Side-chain swaps in a nanobody against a KTSC domain-containing protein

The target is a KTSC domain-containing protein from Sphingomonadaceae.

Target sequence: MPSSVIRRFDYDERDQRLDIEFVSGNRYSYHQVPARIATALRAATSKGSFFNRRIRDHFAFTRREAD

Starting nanobody, numbered sequentially along the chain: QVQLVESGGGLVQAGGSLRLSCAVSGRIASNRAIGWFRQAPGKEREFVATIAGINSFGLYADSVKGRFTISRDTAKNMVFLQMNSLKIEDTALYYCAVDRSRYGRLDTKPEDYAYWGQGTQVTVSS

Predicted structure:
Amino acid sequence: MPSSVIRRFDYDERDQRLDIEFVSGNRYSYHQVPARIATALRAATSKGSFFNRRIRDHFAFTRREAD
Amino acid sequence: QVQLVESGGGLVQAGGSLRLSCAVSGRIASNRAIGWFRQAPGKEREFVATIAGINSFGLYADSVKGRFTISRDTAKNMVFLQMNSLKIEDTALYYCAVDRSRYGRLDTKPEDYAYWGQGTQVTVSS
Repeated sequence: MPSSVIRRFDYDERDQRLDIEFVSGNRYSYHQVPARIATALRAATSKGSFFNRRIRDHFAFTRREAD
Repeated sequence: QVQLVESGGGLVQAGGSLRLSCAVSGRIASNRAIGWFRQAPGKEREFVATIAGINSFGLYADSVKGRFTISRDTAKNMVFLQMNSLKIEDTALYYCAVDRSRYGRLDTKPEDYAYWGQGTQVTVSS
């Protein structure tokens, strides 16, 4: 299971893909994420809490290779 | 017990189309992906496409992207692979299988899949 502590994230609106890197170093791409979810994550005071409530187990994801 | 049965294979000319079906009998968790793999003689089984159970997102191998479309009919417990613009190198035995991962993870390696079907042959001629 991914760590809930987010180091950084990026949202590709064209592909509706939310890329998240956790402080653990694990990197995931979440697919078919509506823009409103990415906007809400950006605005959240606790991004880890938001991830656990609205993103974890709600969207298909792939594991990313480190750059 | 879970069983997957492929159908829809056949002989087709290059540039043609085929639609493969994967019928699922039994119960699997709805959040598991169902994927298509293929194996040509003398080669390893390779990933073709997989479809998420959660939101029906399809993931494709680069070699088939833009030509193949994976889809799911949950009411009929069926997964489909629409194959367009077929090439000779698409000739292979095509298998469907269930991703061992749960909760939306999409895997592309055969060792991450279970409940393999028997396969359906696709032969593309010039």

All structures and binding outcomes described here are computed predictions, and none has been measured.

1. The first variant, N55E/F57E, is expected to hurt binding relative to the starting design. In the binder's CDR2 loop, N55 hydrogen-bonds to target Q32, while F57 rests against target H31 and Q32. With glutamate at both positions, no reliable complex is predicted. Neighboring negative charges are probably costly to bury against this largely uncharged patch, though neither swap is tested alone.

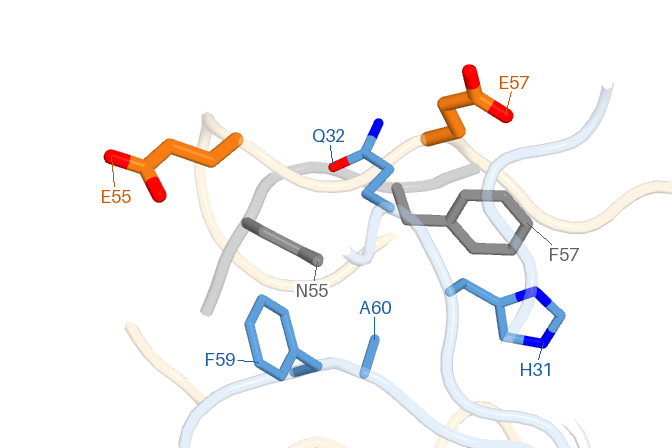
N55E/F57E is overlaid on the earlier pose near target H31, Q32, F59 and A60, with old side chains in gray, new ones in orange and target residues in blue. Dashes in these pictures mark polar contacts in a single prediction; the text follows the consensus of the predictions, so the two can differ.

2. I54S/N55L is also expected to hurt. Binder I54 only grazes target D57, H58 and F59, whereas binder N55 has a hydrogen bond to target Q32 that a leucine side chain cannot make. Losing that bond is a plausible cause, but the variant's placement is too uncertain to confirm it.

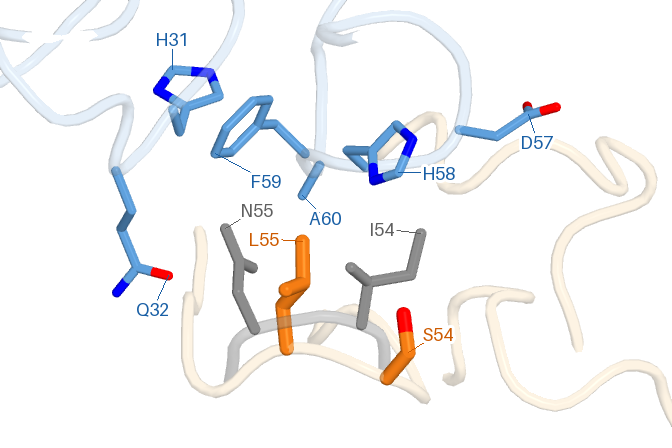
I54S/N55L is shown with target H31, Q32 and D57 through A60.

3. Pairing I54A with the CDR3 swap L106E is expected to hurt. Binder L106 lies against target A60 and T62, and its backbone hydrogen-bonds to that of target F61. The variant has no dependable pose. Glutamate would bring a charge into a spot that seems to suit a nonpolar side chain, although I54A may contribute.

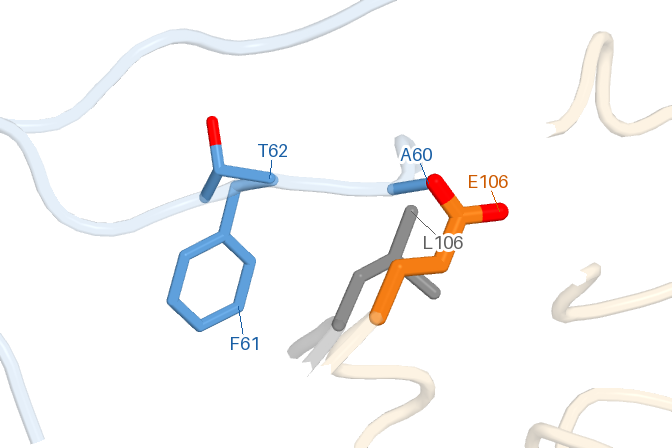
L106E is overlaid on the earlier pose beside target A60, F61 and T62.

4. F57Y/Y103F is expected to make little difference and is not kept. Binder Y57 preserves the packing against target H31 and Q32, adds a hydrogen bond to H31 and reaches target A60. In CDR3, F103 sits against target D57 as Y103 does, which suggests that the hydroxyl there is dispensable. The added contacts bring no clear benefit.

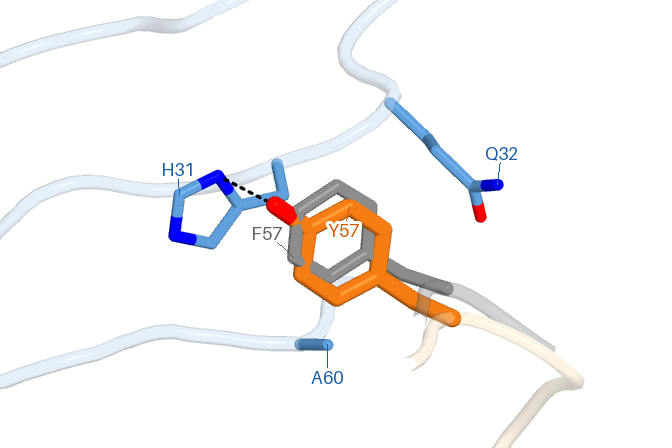
F57Y is shown with target H31, Q32 and A60.

5. The G104S/L106R variant is expected to hurt binding. Binder G104 and L106 both form main-chain hydrogen bonds with F61, in a strand of the target. After the swaps, the binder cannot be placed with confidence. Serine may crowd this close backbone pairing, and arginine may be too long and polar for the leucine's site.

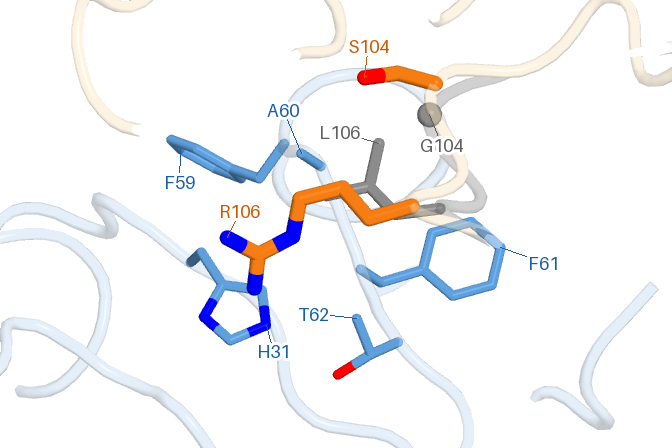
G104S/L106R is overlaid on the earlier pose near target H31 and F59 through T62.

6. D112R alone is expected to leave binding about the same, so the starting sequence remains the best design so far. Neither aspartate nor arginine at this CDR3 position keeps steady contact with the target, which is consistent with a charge reversal having little effect here.

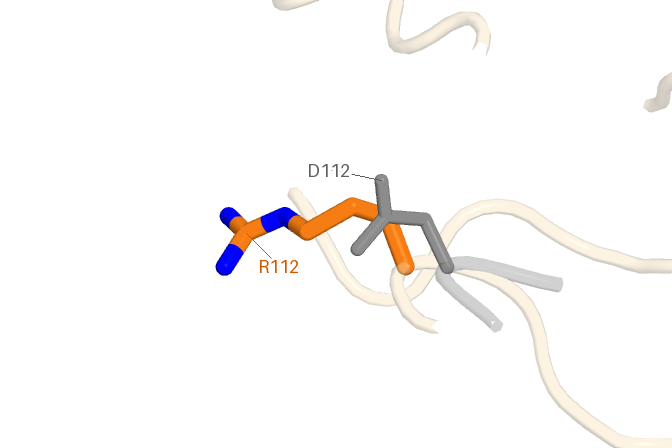
D112R is shown with no target residue near enough to be drawn.

7. F57L/G104E is expected to hurt. It removes the binder's ring from target H31 and Q32 and puts a charged side chain on the glycine that pairs with target F61. No trustworthy pose results. Glycine may allow a closer approach than glutamate can, but the effects of the two swaps cannot be separated.

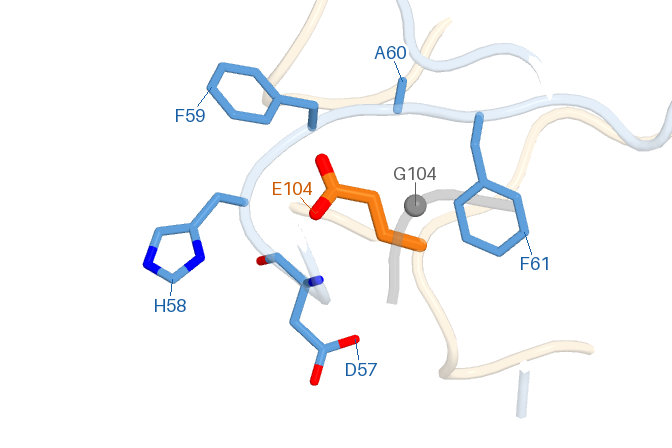
G104E is overlaid on the earlier pose alongside target D57 through F61.

8. Together, R105D/L106I are expected to hurt. Binder R105 leans on target F61 but lies near the like charge of target R63, so aspartate might seem a better match. Yet the variant has no convincing pose. Isoleucine branches next to the backbone and may disturb the fit of binder position 106 against target A60 and T62, or aspartate may suit the F61 ring poorly.

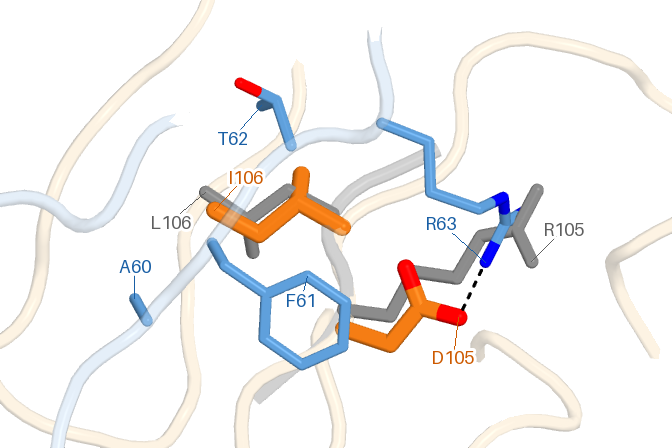
R105D/L106I is shown with target A60, F61, T62 and R63.

9. I54R/R105A is expected to help, and this variant becomes the best design so far. Binder R54 only brushes target H58, while A105 retains the contact with target F61 without placing a positive charge near target R63. Binder D107 now forms a salt bridge with R63, and binder Y103 gains contact with target M1 and F61. Relief of charge repulsion is a reasonable explanation, although R105A is not tested separately.

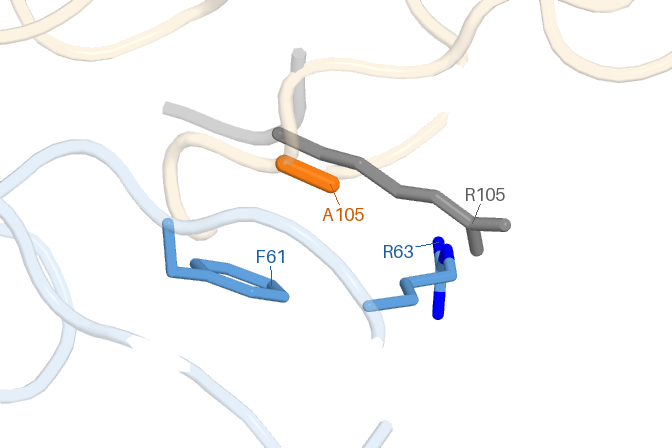
R105A is shown beside target F61 and R63.

10. On this new background, A52Y/D107Q is expected to hurt badly. Binder A52, in CDR2, sits just within reach of target A60, where a tyrosine may not fit. Neutral glutamine also cannot reproduce the salt bridge from binder D107 to target R63. Either change could explain why no reliable complex is predicted.

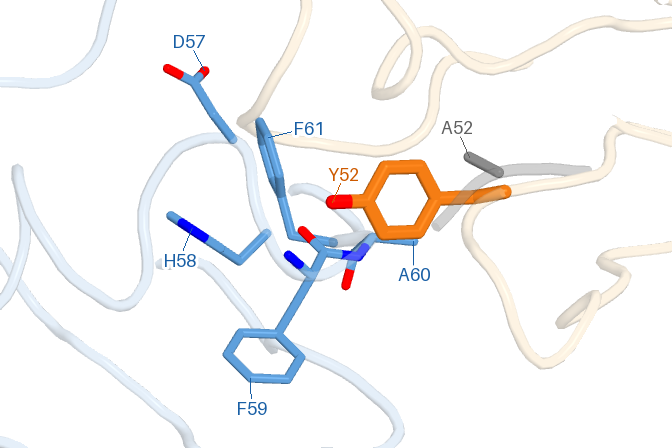
A52Y is overlaid on the earlier pose near target D57 through F61.

11. L106I/D107N is expected to hurt as well, leaving the binder's position uncertain. Both swaps look conservative, but one reshapes the leucine lying across target A60, F61 and T62, and the other removes the charge that pairs with target R63. Similar size is apparently not enough at one or both of these binder positions.

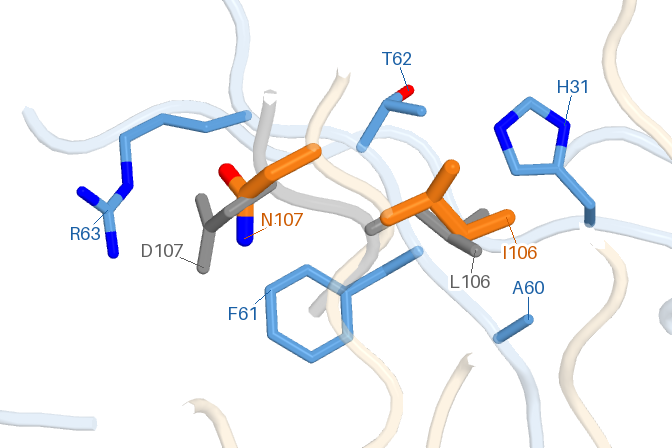
L106I/D107N is shown with target H31 and A60 through R63.

12. The single swap F57S is expected to hurt severely. Binder F57 covers target H31 and Q32, and with serine in its place the prediction settles on no dependable pose. Since nothing else changes, the loss belongs to this position. A small polar side chain probably offers too little packing surface.

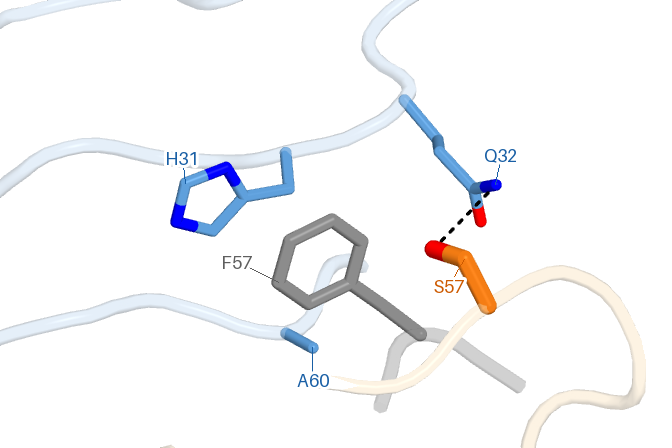
F57S is shown next to target H31, Q32 and A60.

13. R54Q/F57M is expected to hurt by a wide margin. Binder R54 has only a glancing contact with target H58, while F57 packs against target H31 and Q32. The variant cannot be placed reliably. Methionine is nonpolar but may be too flexible to fill the site well, and losing the arginine may also matter.

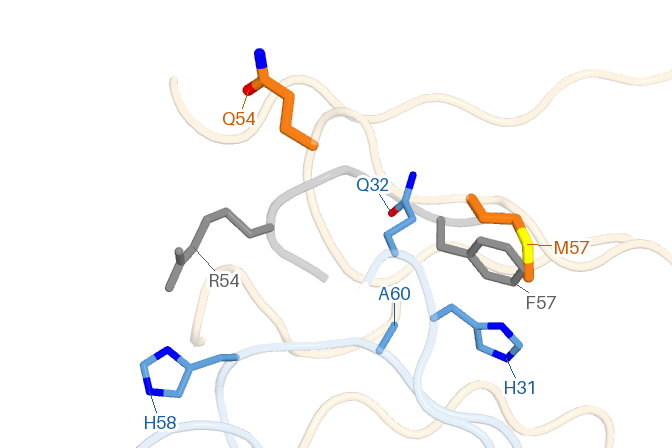
R54Q/F57M is shown with target H31, Q32, H58 and A60.

14. D112R, now added to the design carrying I54R/R105A, is expected to help and is carried forward. Binder D112 has no lasting target contact, whereas R112 lies against target R63. Arginines can stack despite their like charges, which may account for the gain. The same swap is neutral in variant 6, so its value depends on the background, perhaps on the removal of binder R105 from the vicinity of R63.

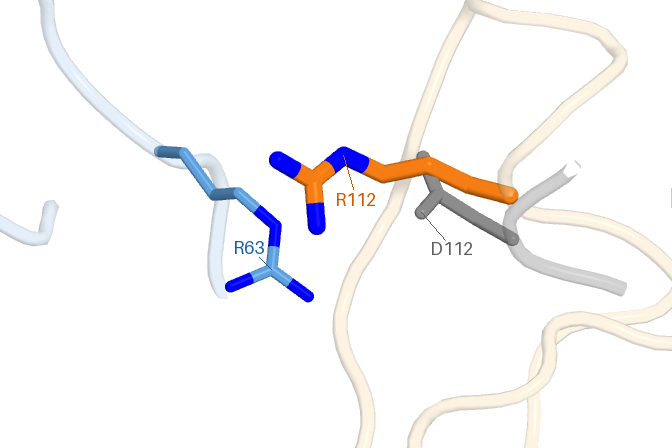
D112R is shown beside target R63.

15. F57Y/Y103F returns and this time is expected to help, giving a new best design so far. Binder Y57 keeps the packing against target H31 and Q32 and adds a hydrogen bond to H31. Binder F103 stays against target R56 and D57 but loses the tyrosine's contact with target F61, and N31 in the binder's CDR1 now meets target D57. The new hydrogen bond also appears in variant 4 without benefit, so it does not explain the gain by itself.

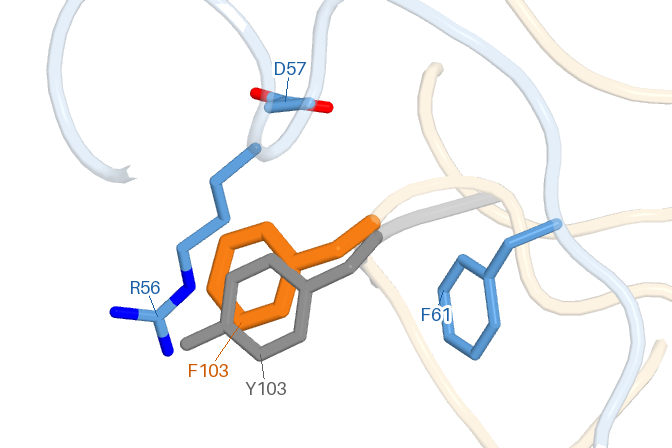
Y103F is shown with target R56, D57 and F61.

16. Y57V/F103L is expected to help further, and both swaps are kept. Binder V57 gives up the hydrogen bond to target H31 but touches target A60 as well as H31 and Q32. Binder L103 holds on to target R56 and D57 and regains F61. Binder N55 also gains packing against target F59 and a hydrogen bond to the backbone of target A60. Smaller nonpolar side chains may let both loops settle closer, and neither position appears to require a ring.

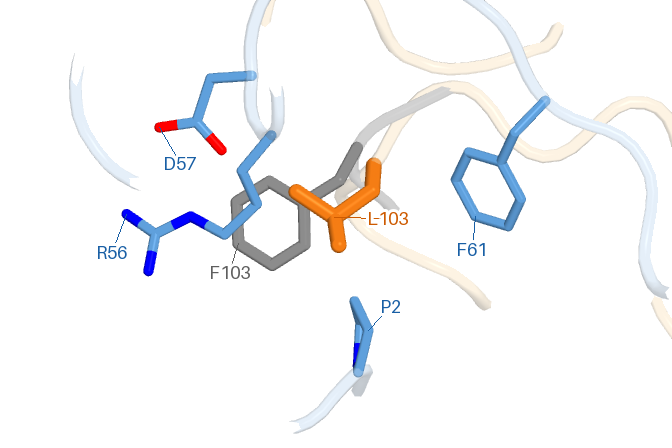
F103L is shown among target P2, R56, D57 and F61.

17. A52L/A105N is expected to hurt greatly. Binder A52 makes slight contact with target A60, and A105 rests on target F61. With both enlarged, no credible pose emerges. As in variant 10, crowding at binder position 52 is a possible cause, but the polar asparagine next to F61 could also be responsible.

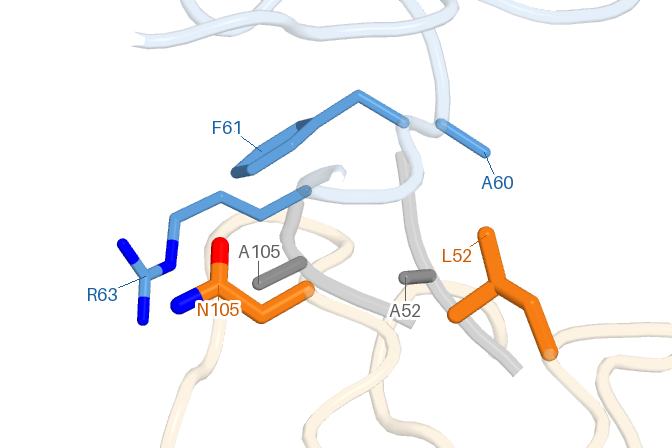
A52L/A105N is shown with target A60, F61 and R63.

18. V57Y/S101N is expected to hurt and is dropped. Binder Y57 recovers the hydrogen bond to target H31 but loses contact with target A60. In CDR3, N101 skims target F61 and R63, little more than S101 does at R63. Elsewhere, binder N31 no longer packs against target D57, and binder R54 loses hydrogen bonds that it makes to the backbone of target D57 and H58 in the best design so far. These losses plausibly outweigh the recovered bond.

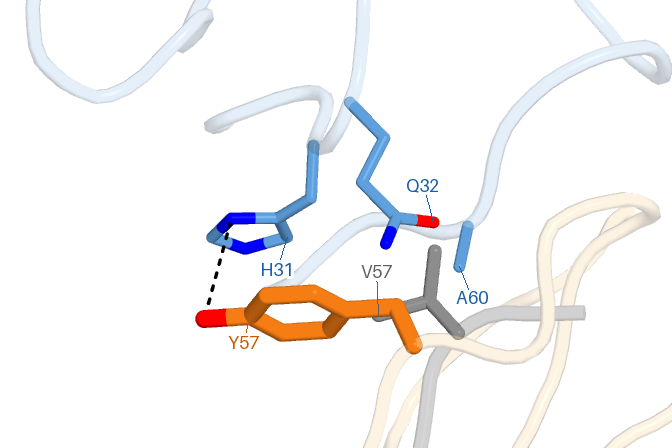
V57Y is shown against target H31, Q32 and A60.

19. S56G/V57Y is likewise expected to hurt. Binder position 56 has no steady target contact with either residue, and Y57 again trades contact with target A60 for a hydrogen bond to target H31. Binder N55 gains packing and a hydrogen bond with target Q32, but binder N31 loses its hold on target D57, and binder R54 loses its backbone pairing with target H58. Since variant 18 shares V57Y and shows similar losses, the bulkier tyrosine is the likely cause, though it is not isolated.

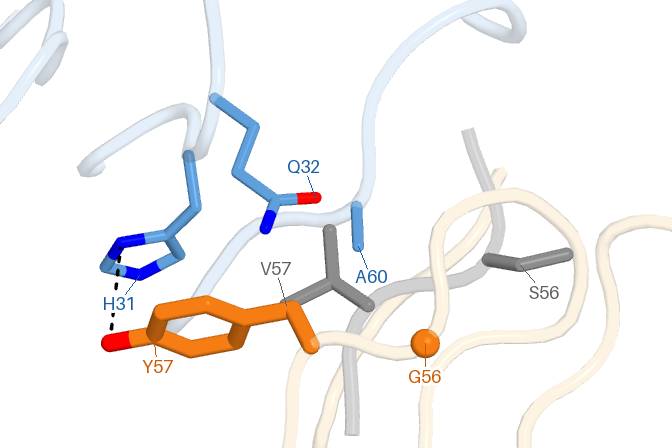
S56G/V57Y is shown with target H31, Q32 and A60.

The best design overall is variant 16, which carries I54R/F57V/Y103L/R105A/D112R relative to the start. It is predicted to be a far better binder than the starting nanobody, with moderate confidence in the modelled interface.

Final sequence: QVQLVESGGGLVQAGGSLRLSCAVSGRIASNRAIGWFRQAPGKEREFVATIAGRNSVGLYADSVKGRFTISRDTAKNMVFLQMNSLKIEDTALYYCAVDRSRLGALDTKPERYAYWGQGTQVTVSS

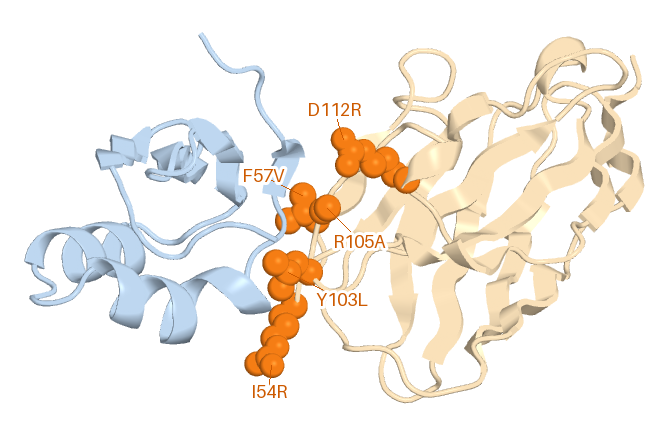
The whole final complex is shown with the target in pale blue, the binder in pale orange and the side chains that differ from the start as orange spheres.

Against this target, the predictions favor a CDR3 that pairs its backbone with target F61 through binder G104 and L106. Around that pairing they favor nonpolar side chains: leucine at 103 against target R56, D57 and F61, alanine at 105 against F61, and leucine at 106 across A60 through T62. Target R63 is best met by a salt bridge from binder D107, with binder R112 alongside once I54R/R105A is in place.

In CDR2, the predictions favor a compact nonpolar residue at 57 against target H31, Q32 and A60. Valine appears in the best design, and aromatic rings are tolerated. Binder R54 and N55, together with N31 in CDR1, supply hydrogen bonds to the target backbone at H31, D57, H58 and A60.

The clearest swap to avoid is serine at binder position 57. Evidence from paired swaps also argues against bulk at 52, replacing N55 or G104, charge or isoleucine at 106, and neutralizing D107. Swaps that are predicted to be neutral can be worth retesting after other parts of the interface change.